Engineer: The target is a heavy-metal-associated domain-containing protein from an unclassified Halobacillus: MKEMTLKVKEITGPSDKDIITDNLAAVWGVRSTKVNAPLGEVTISYNEEAASRVDIEQAVKNAGFTLI

The starting antibody Fv, with its heavy chain (HC) and light chain (LC) each numbered sequentially, is: VH: QVQLVQSGGEVKKPGASVKVSCKASGYNFLLYIISWVRQAPGQGLEWMGWINALIGKTNYEQKFQGRVTMTTDTSTGTAYMELRSLTSDDTAVYYCAREMGRTDDIYYDGGFDVWGQGTTVTVSS VL: DIQLTQSPDSLAVSLGERATINCKSSQSLFDSRVQKNYLAWYQQKPGQPPKLLIYWASTRFSGVPDRFSGSGSGTDFTLTISSLQAEDVAVYYCQQTNSLPLTFGGGTKVDIK

Co-folded model of the target and the binder:
């Protein structure tokens, strides 16, 4: 199990947290997320044997967010 | 209402292929992984693999690697499982099942919360 | 791969009595980071798909009667039916969702004595 933190350009309003969280939960092996909207940070705990950083980044991009 | 509706039963000859469809409704198809599970007559449940339509990724159980292809049509919310080079050992009921996604604000995954009705595939000479 | 061994293969229990089903995993299903065991329980009646009863070893799925409970951690898990009803006659499966490939136990058939 690993943890990573992604920097996201803009997280505004309570619906943005839900959108990011819903899309990350769809990646098999993602076990939990924490969203710090003021800092633009998303912390993900995941099974690195099942999900890669690329998979997780793709889910955030598919949700309509820009990584920095 | 969340549901998965599968295509009808099929009878096949050894060496043929079968493609089972699984039509999802009542939820956002992209946010949930679809697994395929089969059950031979009088036997237990056997996981075959899953497909994640959101990121275009599949994972197949080693036993089926090379014989199975799982795909989706996101415009219709339909998942497909094709099993090739059938033998009598492939006679089973084939299920699609939705993996739980988000179960609370912080923690995810848990089990298969929605199942299709099953598709009986019979392989006989 | 993680193997799940269920015991017993079958049991018969009088109406209103307790049924106990065990599931043993070849590897720990506990994730200490999230404090969850990735073990689910299903009920399957003849001619029907499986139905989710319990996830995370002990969390009852929505709509599942209170008489169904799950317990255990790590490698040893139990499904308990506190007061068996006629409609509880079924085959019960455990499943691990900790690691790929996903695997099921062999099943436990529960009948009325």
């Amino acid at each position: 199990m690993k943890e990573m933190t992604l920097k996201v350009k803009e997280i505004t309003g309570p619906s943005d947290k839900d959108i990011i969280t819903d899309n990350l939960a769809a990646v098999w092996g993602v076990r939990s997320t924490k969203v710090n909207a003021p800092l633009g940070e998303v912390t993900i705990s995941y099974n690195e044997e099942a999900a890669s950083r690329v998979d997780i980044e793709q889910a955030v991009k598919n949700a309509g967010f820009t990584l920095i | 209402q969340v549901q998965l509706v599968q295509s009808g039963g099929e009878v096949k000859k050894p060496g043929a292929s079968v493609k089972v469809s699984c039509k999802a409704s009542g939820y956002n198809f992209l946010l949930y992984i679809i697994s395929w599970v089969r059950q031979a007559p009088g036997q237990g449940l056997e996981w075959m693999g899953w497909i994640n339509a959101l990121i275009g990724k599949t994972n197949y159980e080693q036993k089926f690697q090379g014989r199975v292809t799982m795909t989706t049509d996101t415009s219709t919310g339909t998942a497909y499982m094709e099993l090739r080079s059938l033998t009598s050992d492939d006679t089973a009921v084939y299920y699609c099942a939705r993996e739980m996604g988000r179960t609370d604000d912080i923690y995810y995954d848990g089990g298969f919360d929605v199942w299709g009705q099953g598709t009986t595939v019979t392989v006989s000479s | 791969d993680i193997q799940l061994t269920q015991s017993p293969d079958s049991l018969a229990v009088s109406l209103g009595e307790r049924a106990t089903i065990n599931c043993k995993s070849s590897q720990s299903l506990f994730d200490s980071r999230v404090q969850k065991n990735y073990l689910a329980w299903y009920q399957q009646k003849p001619g029907q798909p499986p139905k989710l009863l319990i996830y995370w070893a002990s969390t009852r799925f929505s709509g599942v009667p209170d008489r169904f409970s799950g317990s255990g951690s790590g490698t040893d898990f139990t499904l308990t039916i506190s007061s068996l009803q006629a409609e509880d006659v079924a085959v019960y499966y455990c499943q691990q969702t900790n690691s790929l490939p996903l695997t099921f136990g062999g099943g436990t058939k529960v009948d009325i004595k």

Analyst: Every structure and binding outcome here is computed rather than measured.

Engineer: The first round is HC I106G + LC F61H. HC Ile106, in CDR-H3, grazes the target's Arg31, Ser32 and Thr33, while LC Phe61, in CDR-L2, has no steady contact. Should I prioritize this pair?

Analyst: Yes, predicted binding rises, so both swaps carry forward. Neither new residue adds a contact, though HC Ile33 now rests against target Ala26. Glycine may help the loop settle beside the target's strand, but neither swap can be credited alone.

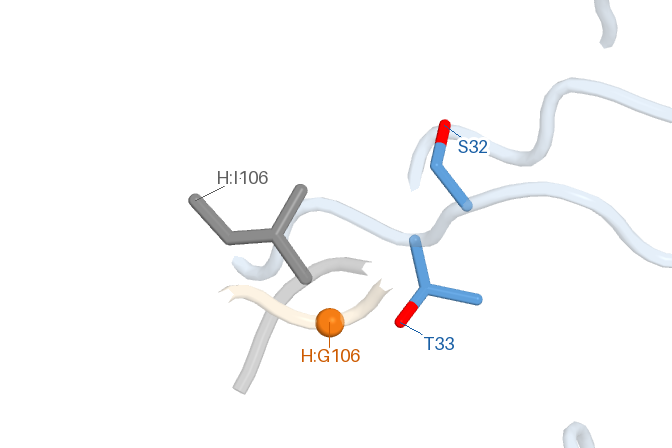
HC I106G beside target Ser32 and Thr33, with the old side chain gray, the new one orange and target residues blue. Dashes in these pictures mark polar contacts in a single prediction; some don't hold up in repeat predictions, and the text doesn't count them.

Engineer: LC Thr97, in CDR-L3, only brushes target Trp28 and Arg31. Is T97P likely to hurt?

Analyst: Yes, it is predicted to hurt badly, so we keep threonine. No reliable pose emerges. Proline restricts the backbone and may distort the loop that carries LC Asn98 to target Arg31.

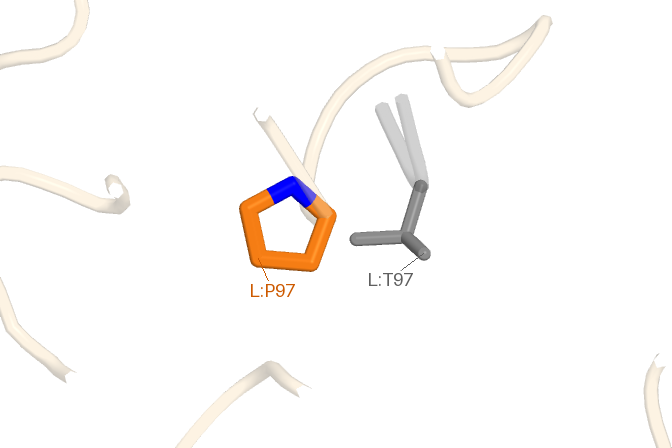
LC T97P, with no target residue close enough to draw.

Engineer: LC Tyr38, in CDR-L1, lies against target Arg31. Is Y38N better, worse or the same as the best design so far?

Analyst: Far worse in the prediction, so tyrosine stays. The complex cannot be placed with confidence. An aromatic ring offers arginine a broad surface, which the small asparagine probably cannot replace.

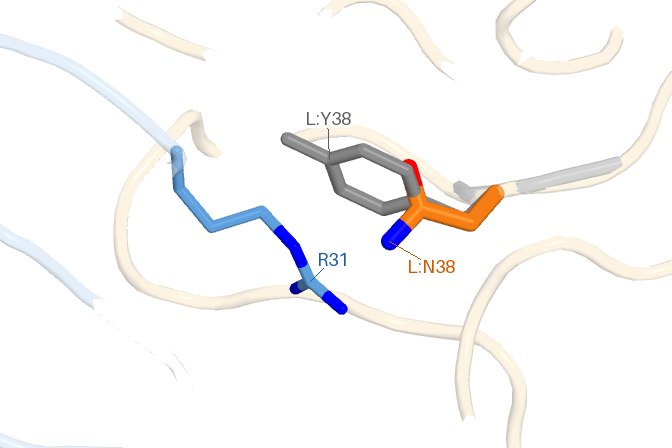
LC Y38N laid onto the earlier design's pose, with target Arg31.

Engineer: HC Trp50, in CDR-H2, packs against target Trp28. Should I prioritize W50R?

Analyst: No, drop it; predicted binding falls steeply. The pose becomes uncertain, perhaps because a long, charged side chain is hard to accommodate beside the target's indole ring.

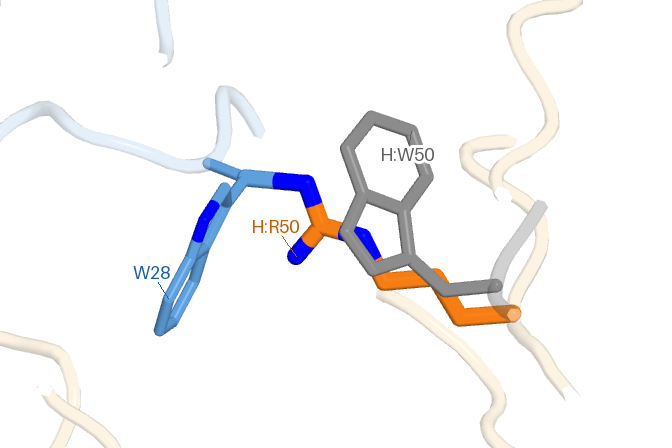
HC W50R near target Trp28.

Engineer: HC Ile33, in CDR-H1, touches target Ala26 and Trp28. Would I33F hurt?

Analyst: Yes, it is expected to hurt greatly, and isoleucine remains. Again there is no dependable pose. Phenylalanine is also hydrophobic, so the likely trouble is fitting its larger, rigid ring.

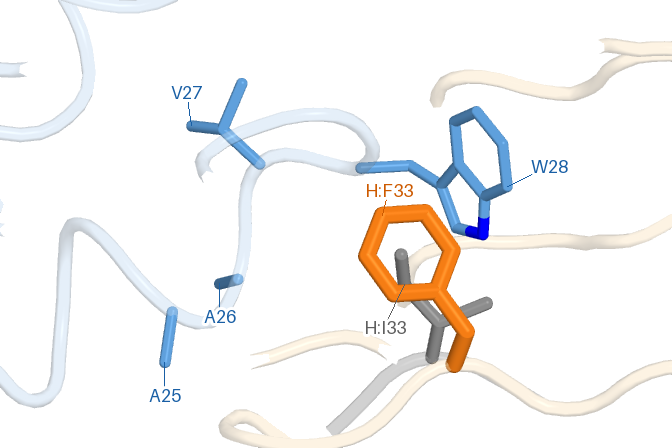
HC I33F with target Ala25, Ala26, Val27 and Trp28.

Engineer: HC Asp109, in CDR-H3, skims the target from Trp28 to Arg31. How does D109S compare with the best design so far?

Analyst: It is predicted to be far better and carries forward. Serine makes no steady contact itself. HC Arg102 takes over packing on target Ala25 from HC Tyr108, which also leaves target Val30 and hydrogen-bonds to target Trp28. HC Ile33 loses target Ala26. Plausibly, the aspartate was partly shielded from water without a salt bridge to repay that cost.

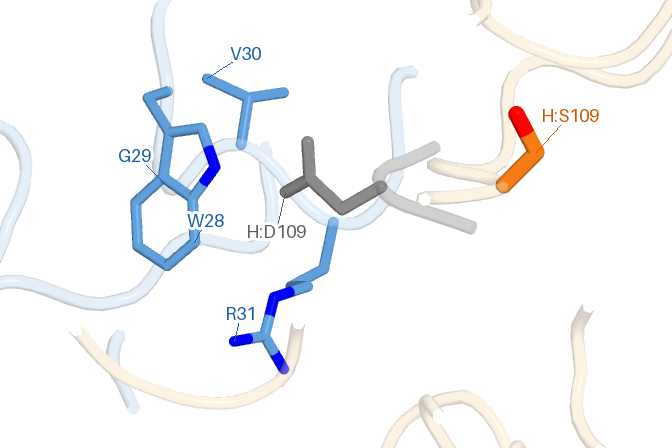
HC D109S beside target Trp28, Gly29, Val30 and Arg31.

Engineer: HC Asn52, in CDR-H2, hydrogen-bonds to the backbone of target Ala26. Is N52S worth prioritizing?

Analyst: Yes, modelled binding rises, and we keep it. Serine preserves that bond with a shorter side chain, which may let its neighbors approach. HC Ile33 regains target Ala26, HC Ile55 reaches target Val27, and LC Arg33 bonds to the backbone of target Met1. HC Tyr108 gives up its bond to target Trp28.

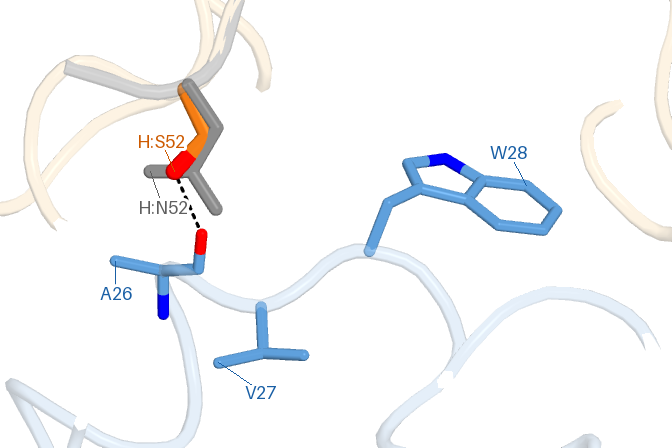
HC N52S with target Ala26, Val27 and Trp28.

Engineer: In CDR-H1, HC Leu31 rests on Asp22 and Asn23 of a target helix, and HC Ile33 on target Ala26 and Trp28. Is L31S + I33P likely to hurt?

Analyst: Yes, the predicted loss is large, so neither is kept. Serine only grazes target Asp22 and Ala26, while proline holds Ala26 but loses Trp28. Hydrogen bonds to target Ala50 and Lys34 also disappear. Reduced nonpolar packing is a likely cause, though the two swaps cannot be separated.

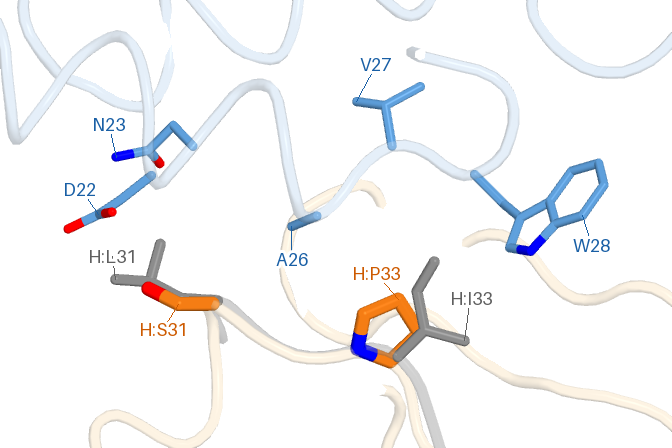
HC L31S + I33P with target Asp22, Asn23, Ala26, Val27 and Trp28.

Engineer: HC Leu31 still covers target Asp22 and Asn23, and LC Asn98, in CDR-L3, hydrogen-bonds to target Arg31 through backbone and side chain. Is HC L31I + LC N98Q better, worse or the same?

Analyst: About the same by prediction, so the best design so far stands. Isoleucine keeps the packing and glutamine keeps the bonding, probably because each preserves the original chemistry.

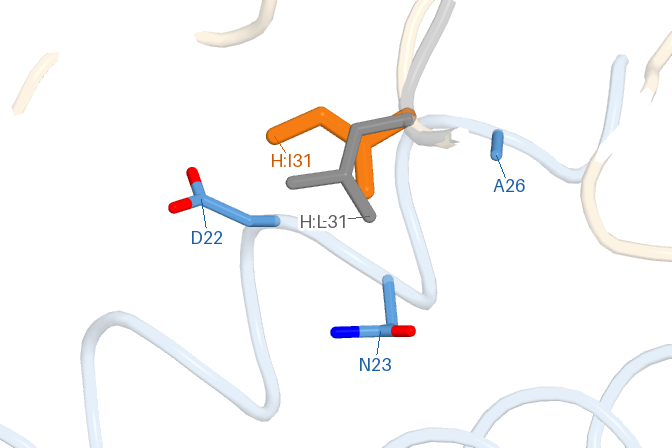
HC L31I with target Asp22, Asn23 and Ala26.

Engineer: HC Tyr32, in CDR-H1, makes only glancing contact with target Ala26. Should I prioritize Y32F?

Analyst: There is no particular reason to; predicted binding hardly moves, and tyrosine stays. Phenylalanine makes the same faint contact, suggesting the hydroxyl contributes little.

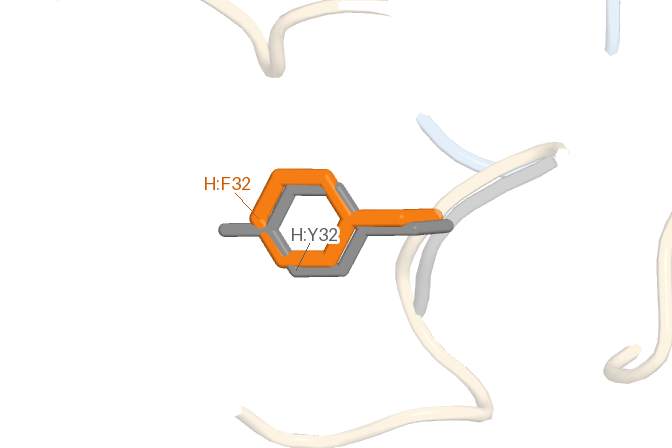
HC Y32F, with no target residue near enough to show.

Engineer: HC Tyr107, in CDR-H3, lies on target Ser32 and Lys34 and hydrogen-bonds to the lysine. Would Y107L hurt?

Analyst: No, the modelled interaction stays about the same, and the swap is not adopted. Leucine keeps Ser32 but loses Lys34, as does the backbone of HC Asp105. Those bonds may be worth little because water competes for the lysine.

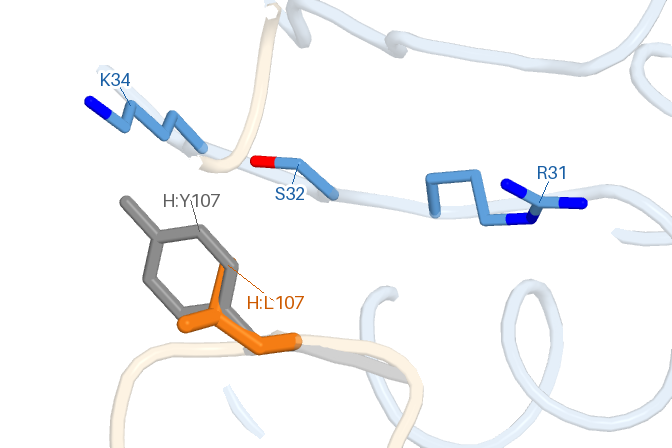
HC Y107L with target Arg31, Ser32 and Lys34.

Engineer: HC Gly106 now forms a backbone-to-backbone hydrogen bond with target Thr33, and LC Thr97 brushes target Trp28 and Arg31. How does HC G106L + LC T97I compare?

Analyst: It is predicted to be worse and is set aside. Both positions keep their contacts, but HC Asp105 and Tyr107 let go of target Lys34. That loss was tolerated with Y107L, so the contacts do not fully explain this result, and either swap could be responsible.

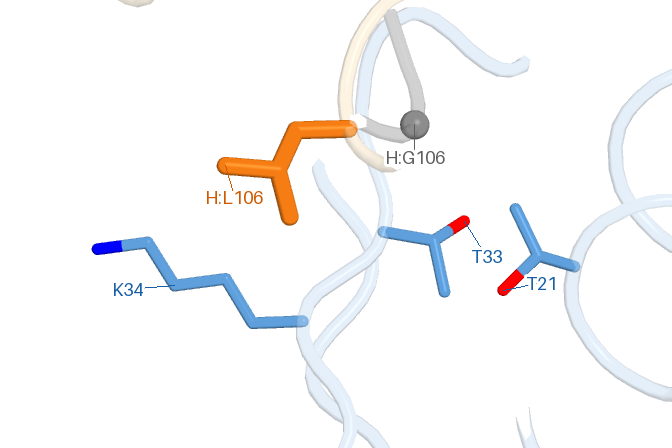
HC G106L with target Thr21, Thr33 and Lys34.

Engineer: With HC Gly106 bonded to target Thr33 and HC Ser109 making no steady contact, should I prioritize G106I + S109D, which restores both starting residues?

Analyst: No, predicted binding falls, so glycine and serine stay. The Thr33 bond survives, and HC Tyr108 returns to target Ala25 and Val30. HC Ile55, Arg102 and Asp105 lose target Val27, Ala25 and Lys34, respectively. This fits the earlier gain from removing the aspartate, but leaves the isoleucine's share unknown.

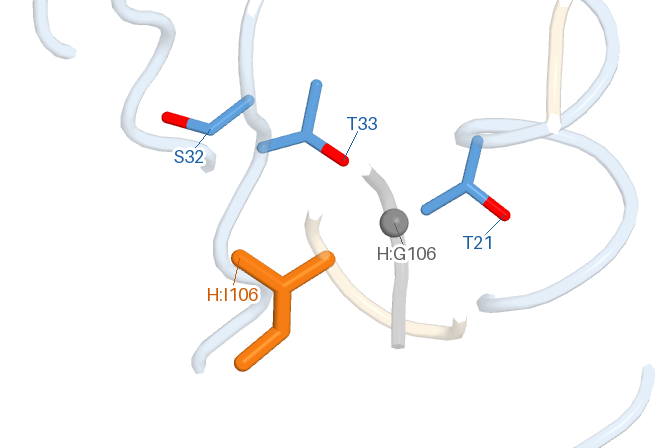
HC G106I with target Thr21, Ser32 and Thr33.

Engineer: Back to HC Trp50, which sits against target Trp28. Is W50T likely to hurt?

Analyst: No, the computed interaction is about the same, and tryptophan is retained. Threonine has no steady contact, while HC Ile33, Ile55 and Lys57 gain packing on target Val27, Ala59 and Asp55, respectively. The ring appears dispensable in this design, so arginine's earlier drop more likely reflects its charge or shape.

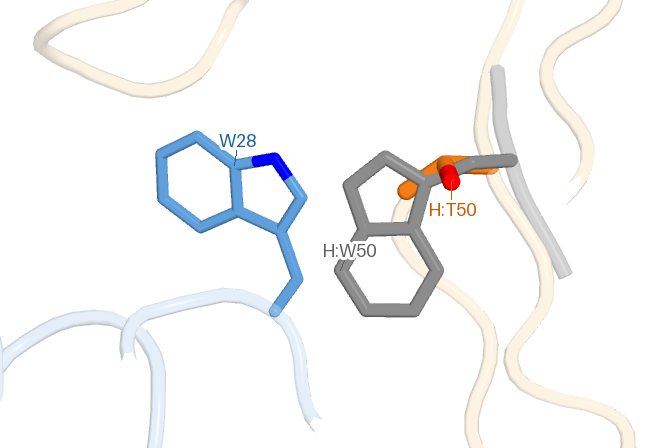
HC W50T near target Trp28.

Engineer: LC Leu100, in CDR-L3, also packs against target Trp28. Is L100F better, worse or the same?

Analyst: Far worse in the prediction, so leucine stays. Phenylalanine still touches Trp28, and LC Arg33 loses its bond to target Met1. Such small changes do not explain the drop, although the bigger ring may fit awkwardly.

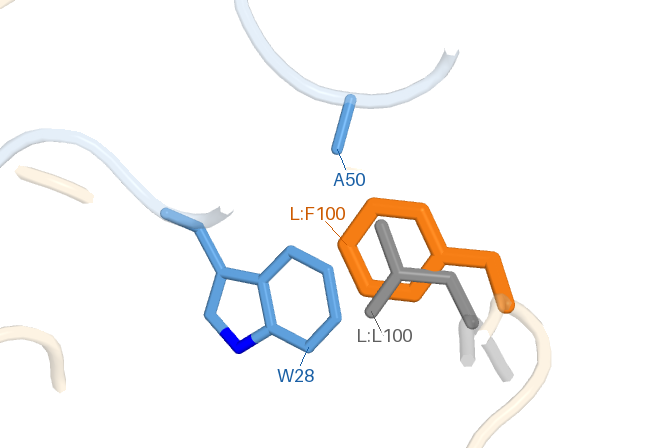
LC L100F with target Trp28 and Ala50.

Engineer: HC Leu31 sits on target Asp22 and Asn23. Should I prioritize L31I by itself?

Analyst: Not particularly; predicted binding is essentially unchanged, and leucine remains. Isoleucine covers the same residues, so either shape seems to suit. LC Arg33 loses its bond to target Met1 here too, suggesting that bond matters little.

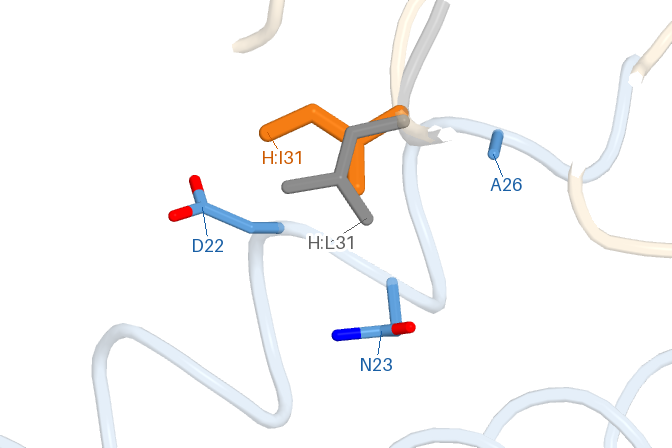
HC L31I beside target Asp22, Asn23 and Ala26.

Engineer: Which design comes out best overall?

Analyst: The one with HC N52S + I106G + D109S and LC F61H, which has a confident modelled interface and is predicted to bind far better than the start: VH: QVQLVQSGGEVKKPGASVKVSCKASGYNFLLYIISWVRQAPGQGLEWMGWISALIGKTNYEQKFQGRVTMTTDTSTGTAYMELRSLTSDDTAVYYCAREMGRTDDGYYSGGFDVWGQGTTVTVSS VL: DIQLTQSPDSLAVSLGERATINCKSSQSLFDSRVQKNYLAWYQQKPGQPPKLLIYWASTRHSGVPDRFSGSGSGTDFTLTISSLQAEDVAVYYCQQTNSLPLTFGGGTKVDIK

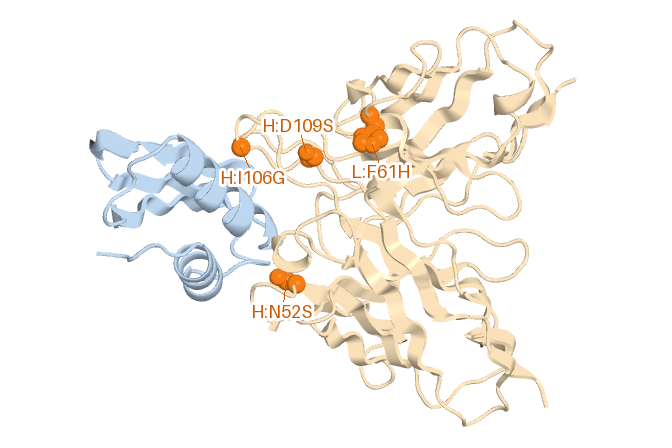
The whole final complex, with the target pale blue, the binder pale orange and side chains that differ from the start as orange spheres.

Engineer: What does this target want from a binder?

Analyst: The predictions favor aliphatic side chains around target Trp28, supplied by HC Ile33 and LC Leu100 and Leu102, with a hydrogen bond from HC Glu99. At target Arg31, they favor keeping the ring of LC Tyr38, alongside a salt bridge from LC Asp31 and an amide at LC 98.

On the target's helices, leucine or isoleucine suits HC 31, and a small hydrogen-bond donor suits HC 52. HC Arg102 pairs with target Asp18 and Asp22, and HC Lys57 with target Asp55, though no swap tests those salt bridges. In CDR-H3, the favored design has glycine at HC 106 and neutral serine at HC 109, while HC 107 tolerates leucine.

The predictions argue against phenylalanine at HC 33 or LC 100, arginine at HC 50, aspartate at HC 109, asparagine at LC 38, proline at LC 97, and the pairing of HC L31S + I33P.